# Side-chain changes in a minibinder against a RelE/ParE family toxin

The site on this target, a bacterial type II toxin-antitoxin system RelE/ParE family toxin, poses a mixed chemical problem. Its strands expose aromatic and aliphatic side chains, while lysines and arginines lie all around them. A binder has to cover the nonpolar surface and also accommodate the nearby positive charge. All structures and outcomes described here are computed, and none has been confirmed by experiment.

Target sequence: MKFGKSDAKRGWDELCRTATANARRAFEVLRAQPCPFPETTRQHRLKGSLRSTTFDGQSYPLWQYEVTSGGRIWYCVDEAKRIVWLLHAGPKHPKATE

Starting 92-residue binder: NNRVEEKIADDLDELEKLRKAGKVKKIRKLARRVYEMLKRLPATERSEMAAMFLLNHLYNVLDEIPEPDRELERLAKEVERLIAEKRRRMAA

Predicted complex (target, then binder):
């Protein structure tokens, strides 16, 4: 798992702080099965023109994983290099912390 | 630019709340305003990603509503063009 955009790293770090167990599960899921078949409501390709994205000069399927009820990860997979590229990671919608 | 980007991030979060609440009329207004703000921003990774989030929200709304919404369909196409434009400018 590597970061393809700087904002993805910042978002991943925040997920690790605020939702540690969910972030650990996301890491294991993406390592073990980044492109599941069949797709699920929590792990699937994006829709329409977002089904693919260009990264490093090549087109890849763009995927979403729902890490929390409001947090998500957008990623693509370089099969040749066996790399999952995080393009975005975001925690649950910001709320007051107790 | 940071203040505009913070407002766009807040608006994207609000769009998700409005989608879950089924408030399509409010979605139409807010999504259009977010698009107009994104149009004025420089072509950067952050503004491109924000535009992609807006587009994703629009696709989700269109899939969830019971009847086609011509304004949201038109806006989705406009956002698609905006993303392509931002990518082209960043590649130049």
């Amino acid at each position: 798992m590597k970061f393809g955009k700087s904002d993805a790293k910042r978002g991943w770090d925040e997920l690790c702080r605020t939702a540690t167990a969910n972030a650990r599960r996301a890491f294991e899921v993406l390592r073990a099965q980044p492109c599941p078949f069949p797709e699920t409501t929590r792990q699937h390709r994006l829709k329409g023109s977002l089904r693919s994205t260009t990264f490093d000069g090549q087109s890849y399927p763009l995927w979403q994983y729902e890490v929390t009820s409001g947090g998500r990860i957008w990623y693509c997979v370089d099969e040749a290099k066996r790399i999952v590229w995080l393009l975005h990671a975001g925690p649950k919608h910001p709320k007051a912390t107790e | 630019n940071n203040r505009v980007e913070e407002k766009i991030a807040d608006d994207l979060d609000e769009l998700e709340k409005l989608r879950k609440a089924g408030k399509v009329k409010k979605i139409r207004k807010l999504a259009r305003r977010v698009y107009e703000m994104l149009k004025r921003l420089p072509a950067t990774e952050r503004s491109e990603m924000a535009a992609m989030f807006l587009l994703n929200h629009l696709y989700n709304v269109l899939d969830e509503i019971p009847e086609p919404d011509r304004e949201l369909e038109r806006l989705a196409k406009e956002v698609e063009r905006l993303i392509a434009e931002k990518r082209r400018r960043m590649a130049a």

In the starting model, binder helix 3 lies across target Leu50, Trp74 and His88 and reaches the loop bearing Lys47. Helices 1 and 4 add peripheral contacts. Each step alters the best design so far, and only changes described as kept are carried forward.

## Step 1: p.Asp13Thr/p.Met52Val

Should p.Asp13Thr/p.Met52Val be made, recognition of the target is predicted to deteriorate. In helix 1, Thr13 loses the hydrogen bond that aspartate makes to target His93. In helix 3, the shorter Val52 still meets target Leu50 and Trp74. The binder shifts and picks up other helix 1 contacts, which apparently do not compensate. Neither change can be blamed individually.

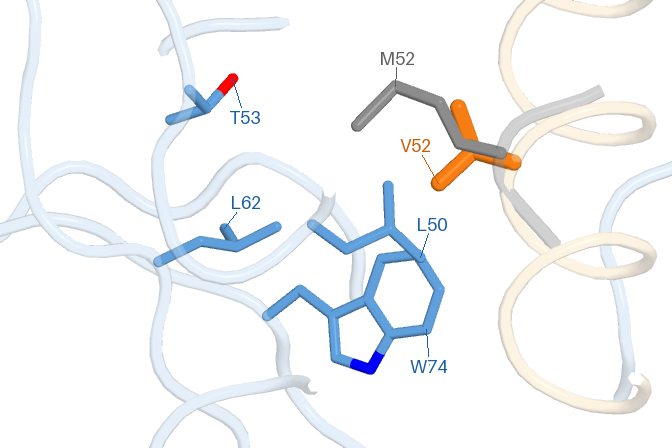
The p.Met52Val site beside target Leu50 and Trp74, with the old side chain gray, the new one orange and target residues blue. The close-ups each come from a single predicted structure, whose polar contacts are dashed; the text counts only contacts that most of the models share.

## Step 2: p.Phe53Leu/p.Glu80Gln

In comparison to the best design so far, the binder carrying p.Phe53Leu/p.Glu80Gln shows a predicted gain in affinity, and both changes are kept. Leu53 in helix 3 retains phenylalanine's contacts with target Trp74 and His88 but no longer reaches Arg72, which also loses its salt bridge with binder Glu16. Gln80 in helix 4 rests against target Ser49, as glutamate does. These contacts offer no clear reason for the gain.

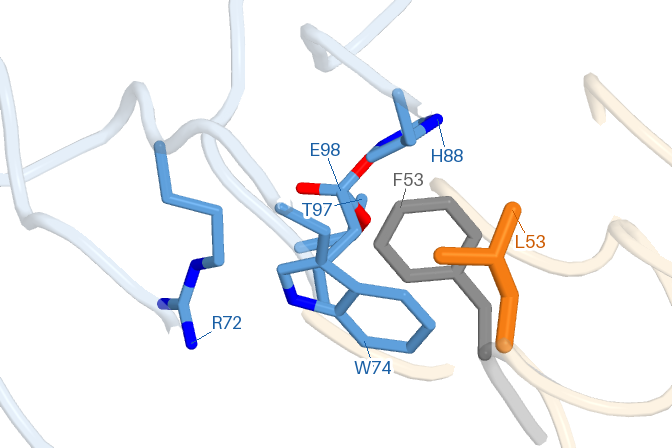
The p.Phe53Leu site with target Arg72, Trp74 and His88.

## Step 3: p.Glu45Asp/p.Leu53Tyr

Against the target, p.Glu45Asp/p.Leu53Tyr makes for a much worse binder in the prediction. Asp45 in helix 3 turns a marginal contact with target Lys5 into a salt bridge, and Tyr53 adds a hydrogen bond to target His88 while staying against Trp74. The added bonds do not explain the loss, although a bulky ring may fit poorly at position 53.

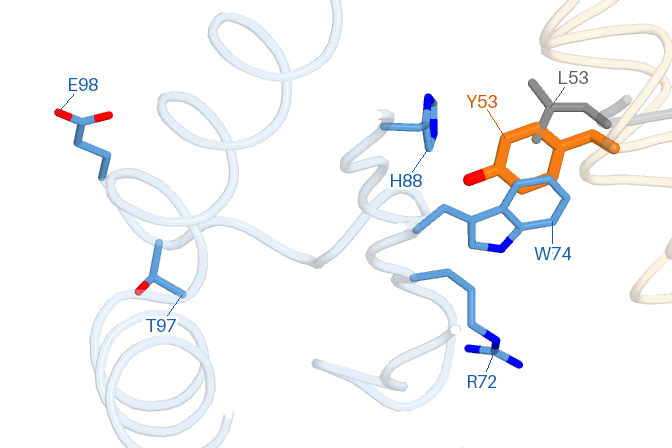
The p.Leu53Tyr site with target Arg72, Trp74 and His88.

## Step 4: p.Glu16Phe/p.Asp63Trp

The p.Glu16Phe/p.Asp63Trp variant's modelled binding falls far below that of the best design so far, and no reliable complex emerges. Beforehand, Glu16 in helix 1 only grazes target Glu98, while Asp63 in helix 3 forms a salt bridge with target Lys47. Trading two carboxylates for large rings plausibly suits this basic surface poorly.

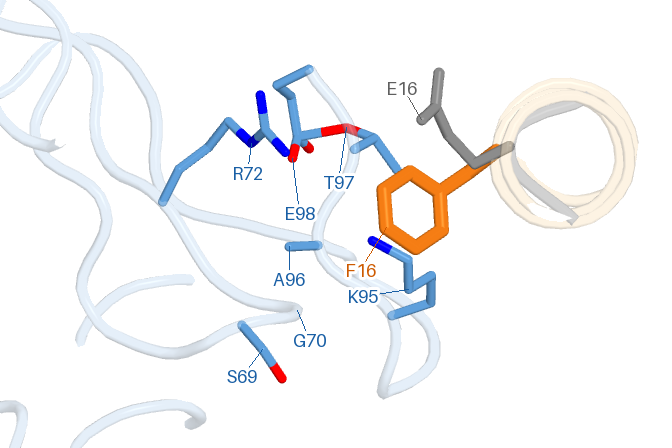
The p.Glu16Phe variant laid onto the earlier pose, near target Arg72 and Glu98.

## Step 5: p.Tyr59Asn

Should p.Tyr59Asn be made, recognition is expected to deteriorate sharply. Tyr59 in helix 3 lies against target Lys47, Gly48 and Leu50 and hydrogen-bonds to Ser49, including its backbone. Asparagine merely brushes Leu50, the binder shifts, and binder Gln80 leaves Ser49. This design seems to depend on the tyrosine to hold that part of the target.

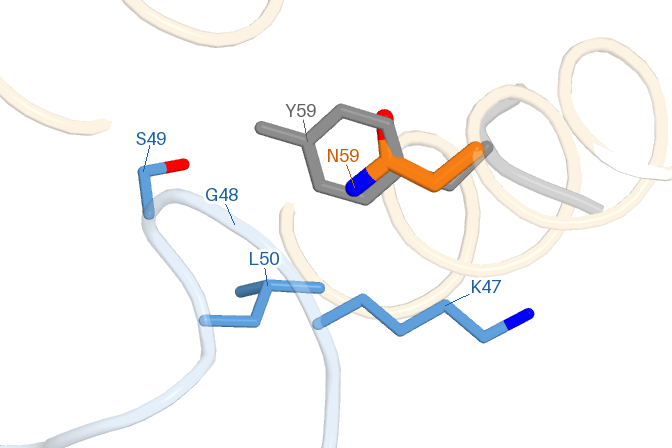
The p.Tyr59Asn site with target Lys47, Gly48, Ser49 and Leu50.

## Step 6: p.Glu45Phe

Compared with the best design so far, the binder carrying p.Glu45Phe shows a predicted loss of affinity. The ring lies against target Lys5, which glutamate hardly reaches. That extra contact may be a poor exchange for a negative charge near a lysine.

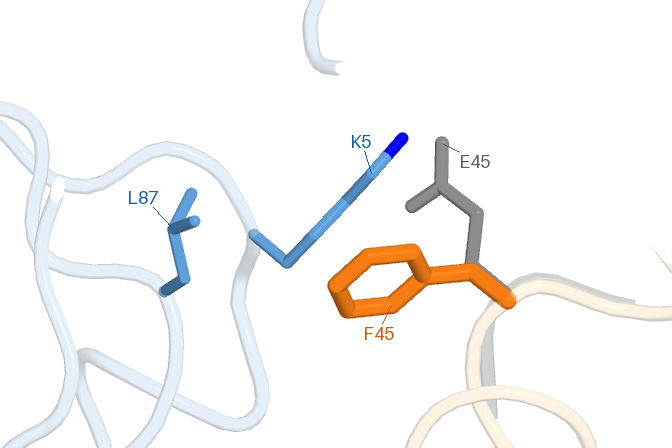
The p.Glu45Phe site with target Lys5 and Leu87.

## Step 7: p.Met49Ile/p.Leu55Tyr

Against the target, p.Met49Ile/p.Leu55Tyr makes for a far worse predicted binder. In helix 3, the branched Ile49 keeps methionine's contact with target His88 but loses Trp74, while Tyr55 extends from target Leu50 to Ser49. Binder Tyr59 loses its hydrogen bonds to Ser49, and binder Arg46 its salt bridge with target Asp7. Either change could be disturbing how the helix sits.

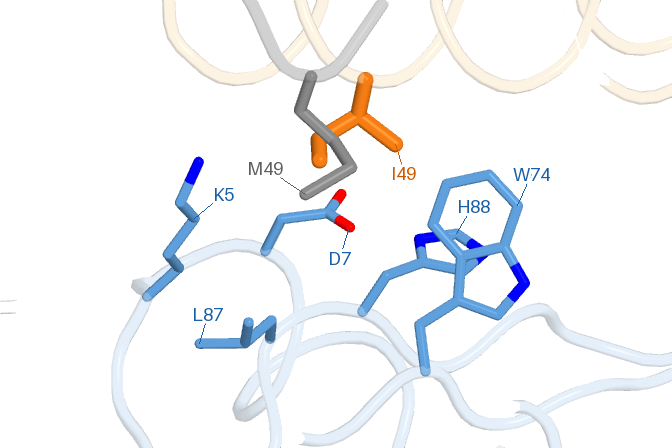
The p.Met49Ile site with target Trp74, Leu87 and His88.

## Step 8: p.Asn60Ser

The p.Asn60Ser variant's computed binding parallels that of the best design so far, and the change is not kept. Asn60 in helix 3 hydrogen-bonds to target Lys47, whereas the shorter serine makes no lasting contact. The bond appears dispensable, perhaps because binder Asp63 also engages that lysine.

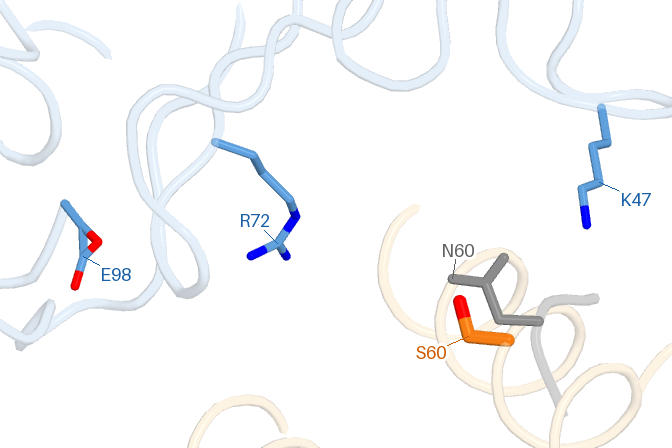
The p.Asn60Ser site with target Lys47.

## Step 9: p.Tyr59Arg

Should p.Tyr59Arg be made, predicted recognition deteriorates severely, leaving no dependable placement of the binder. Arginine removes the ring that covers target Gly48 and Leu50 and would bring positive charge close to Lys47, both plausible penalties.

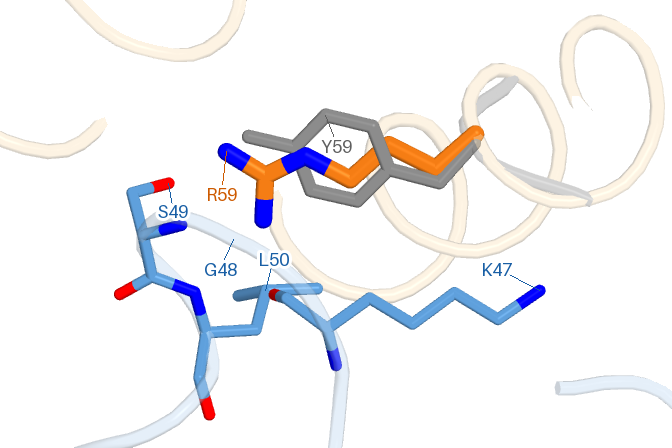
The p.Tyr59Arg variant laid onto the earlier pose, with target Lys47 to Leu50.

## Step 10: p.Lys20Ala/p.Gln80Leu

In comparison to the best design so far, the binder carrying p.Lys20Ala/p.Gln80Leu shows essentially no change in predicted affinity, and the pair is set aside. Ala20 in helix 1 gives up a faint contact with target Ser69, and Leu80 still meets target Ser49. Binder Tyr59 loses its bond to the Ser49 backbone. Both peripheral positions appear tolerant.

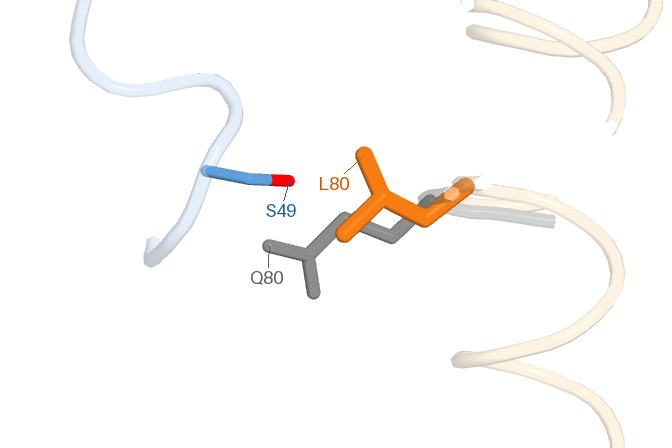
The p.Gln80Leu site with target Ser49.

## Step 11: p.Lys20Val/p.Tyr59Val

Against the target, p.Lys20Val/p.Tyr59Val makes for a much worse binder in the model, with no trustworthy bound arrangement. Valine has neither tyrosine's reach nor its hydroxyl for bonding to target Ser49. Since binder Lys20 scarcely meets target Ser69, position 59 is the likelier cause, though it is not isolated here.

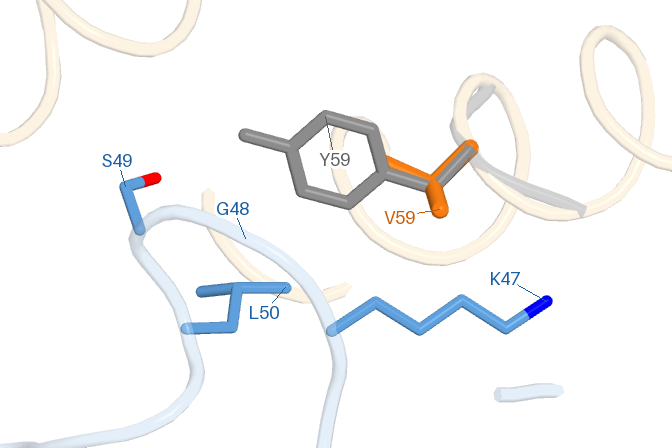
The p.Tyr59Val variant laid onto the earlier pose, with target Lys47 to Leu50.

## Step 12: p.Ala9Val/p.Met52Thr

The p.Ala9Val/p.Met52Thr variant's predicted binding greatly underperforms the best design so far, and its position on the target is uncertain. Ala9 in helix 1 has no persistent target contact, whereas Met52 spans target Leu50 and Trp74. A short, polar threonine may cover that patch poorly, and both new residues are β-branched, which generally disfavors helices.

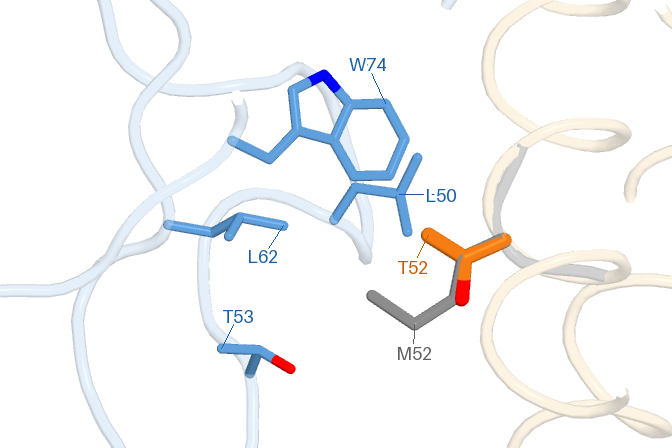
The p.Met52Thr variant laid onto the earlier pose, with target Leu50 and Trp74.

## Step 13: p.Ala9Tyr

Should p.Ala9Tyr be made, recognition is predicted to improve, so the change is kept. Tyrosine just reaches target His93, which alanine does not, and binder Asp10 comes to rest against target Lys95. The ring may help settle helix 1 along this stretch, but such light contacts explain the gain only in part.

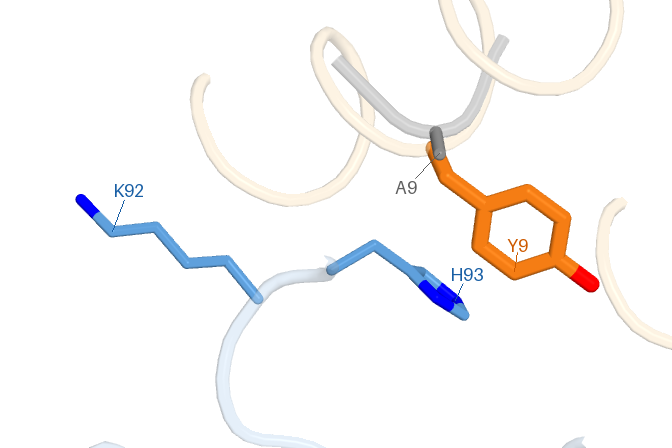
The p.Ala9Tyr site with target Lys92 and His93.

## Step 14: p.Arg46Phe/p.Tyr59Asn

Relative to the best design so far, the binder carrying p.Arg46Phe/p.Tyr59Asn shows a large predicted loss of affinity. Arg46 in helix 3 forms a salt bridge with target Asp7, albeit close to the like charge of Arg10, and phenylalanine makes no stable contact in its place. Asn59 hydrogen-bonds to target Ser49 and the Lys47 backbone but lacks the ring's packing. The cost cannot be divided between the two changes.

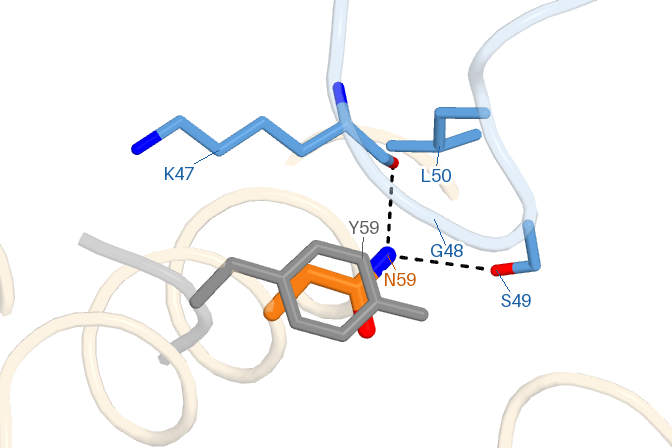
The p.Tyr59Asn site with target Lys47 to Leu50.

## Step 15: p.Asn56Asp/p.Gln80Glu

Against the target, p.Asn56Asp/p.Gln80Glu makes for a better predicted binder, and both changes are kept. Asp56 in helix 3 retains asparagine's contact with target Trp74 and adds Leu46. The restored Glu80 only skims target Ser49. Elsewhere, binder Glu6 gains a salt bridge with target Lys92, while binder Asp10 leaves target Lys95. Added negative charge may suit the basic site, although neither change is tested alone.

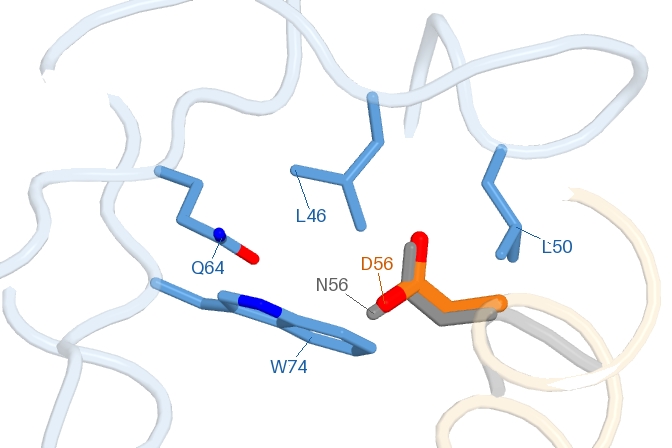
The p.Asn56Asp site with target Leu46, Leu50, Gln64 and Trp74.

## Step 16: p.Leu53Phe

The p.Leu53Phe variant's modelled binding lags far behind the best design so far. The restored phenylalanine reaches target Arg72 as well as Trp74 and His88. However, binder Glu6, Lys20 and Asp56 lose their respective contacts with target Lys92, Ser69 and Leu46. This single change suggests that leucine's smaller size lets the surrounding interface close, consistent with steps 2 and 3.

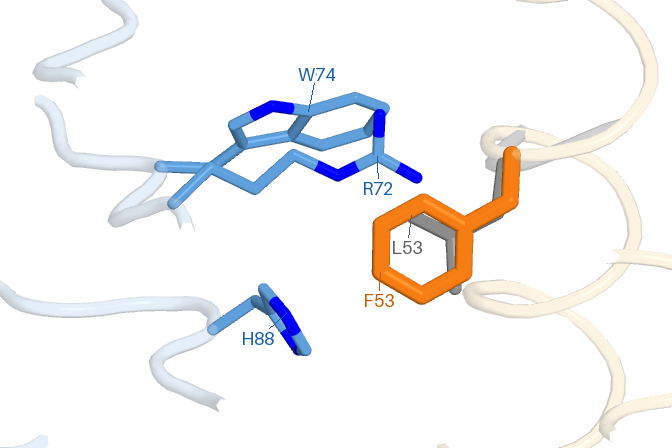
The p.Leu53Phe site with target Arg72, Trp74 and His88.

## Step 17: p.Tyr59Asn

Should p.Tyr59Asn be made in this design, recognition is expected to continue essentially unaltered, and tyrosine stays. Asparagine gives up the hydrogen bonds to target Ser49 and only brushes Lys47 and Leu50. Binder Glu80 now bonds to Ser49, and binder Asp13 to the target Lys92 backbone. These contacts may compensate, and the contrast with step 5 indicates that the need for tyrosine depends on the rest of the binder.

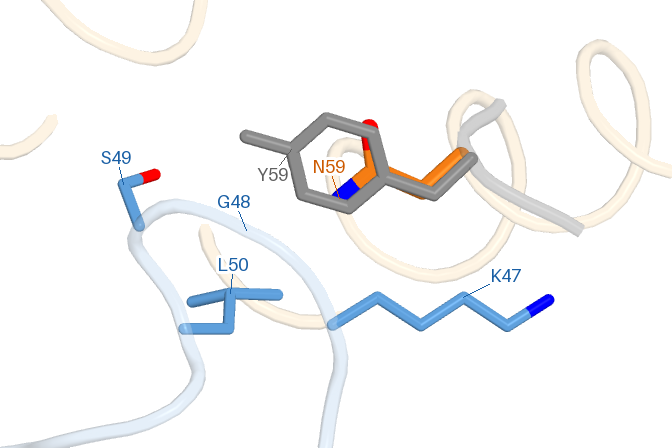
The p.Tyr59Asn site with target Lys47, Gly48, Ser49 and Leu50.

## Step 18: p.Asp56Ile

In comparison to the best design so far, the binder carrying p.Asp56Ile shows a steep predicted loss of affinity, with no credible docking position. Although aspartate touches the hydrophobic target residues Leu46 and Trp74, the polar Gln64 is also nearby. A branched, wholly nonpolar side chain may be wrong in shape or chemistry for this spot.

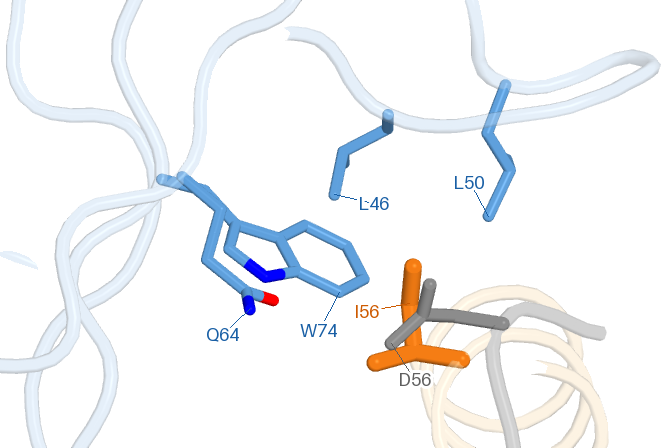
The p.Asp56Ile variant laid onto the earlier pose, with target Leu46, Gln64 and Trp74.

## Step 19: p.Asp56His

Against the target, p.Asp56His makes for a better binder in the prediction, and it is kept. Histidine stays against target Trp74 but releases Leu46. In helix 1, Asp10 and Glu16 gain salt bridges with target Lys92 and Arg72 respectively, and Asp13 bonds to the Lys92 backbone. Negative charge is thus not required at position 56, where a flat, polar ring may fit better beside the tryptophan.

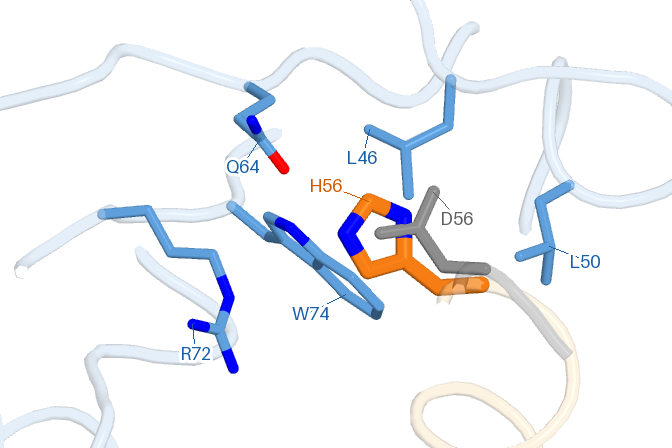
The p.Asp56His site with target Leu46, Gln64, Arg72 and Trp74.

## The resulting design

The best design overall comes from step 19 and differs from the start by p.Ala9Tyr/p.Phe53Leu/p.Asn56His. Its interface is modelled with confidence, and its predicted binding is far better than that of the starting design.

Final sequence: NNRVEEKIYDDLDELEKLRKAGKVKKIRKLARRVYEMLKRLPATERSEMAAMLLLHHLYNVLDEIPEPDRELERLAKEVERLIAEKRRRMAA

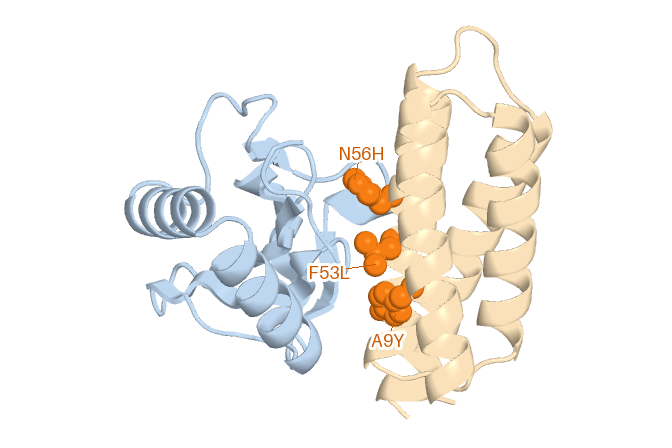
The final complex, with the target pale blue, the binder pale orange and side chains that differ from the start as orange spheres.

## What the target wants from a binder

The predictions favor a helix 3 that covers target Leu50, Trp74, Leu87 and His88 with nonpolar side chains of moderate size: Met49, Met52, Leu53 and Leu55. Leucine is preferred to phenylalanine at position 53. Shorter or branched replacements for the methionines fare poorly, though only paired changes test them. Position 56 favors a polar side chain, with histidine the best tried. Tyrosine is the most dependable choice at 59, where asparagine matches it in only one background.

Around this core, the models favor complementary charges: binder Glu6 and Asp10 with target Lys92, Glu16 with Arg72, Asp63 with Lys47, and Arg46 with Asp7. Tyr9 helps despite little direct contact, and positions 20, 60 and 80 tolerate some variation. The predictions argue against isoleucine at 56, arginine at 59 and aromatic rings in place of the charged residues at the rim. An added contact is no guarantee of stronger predicted binding, particularly when it comes at the expense of neighboring ones.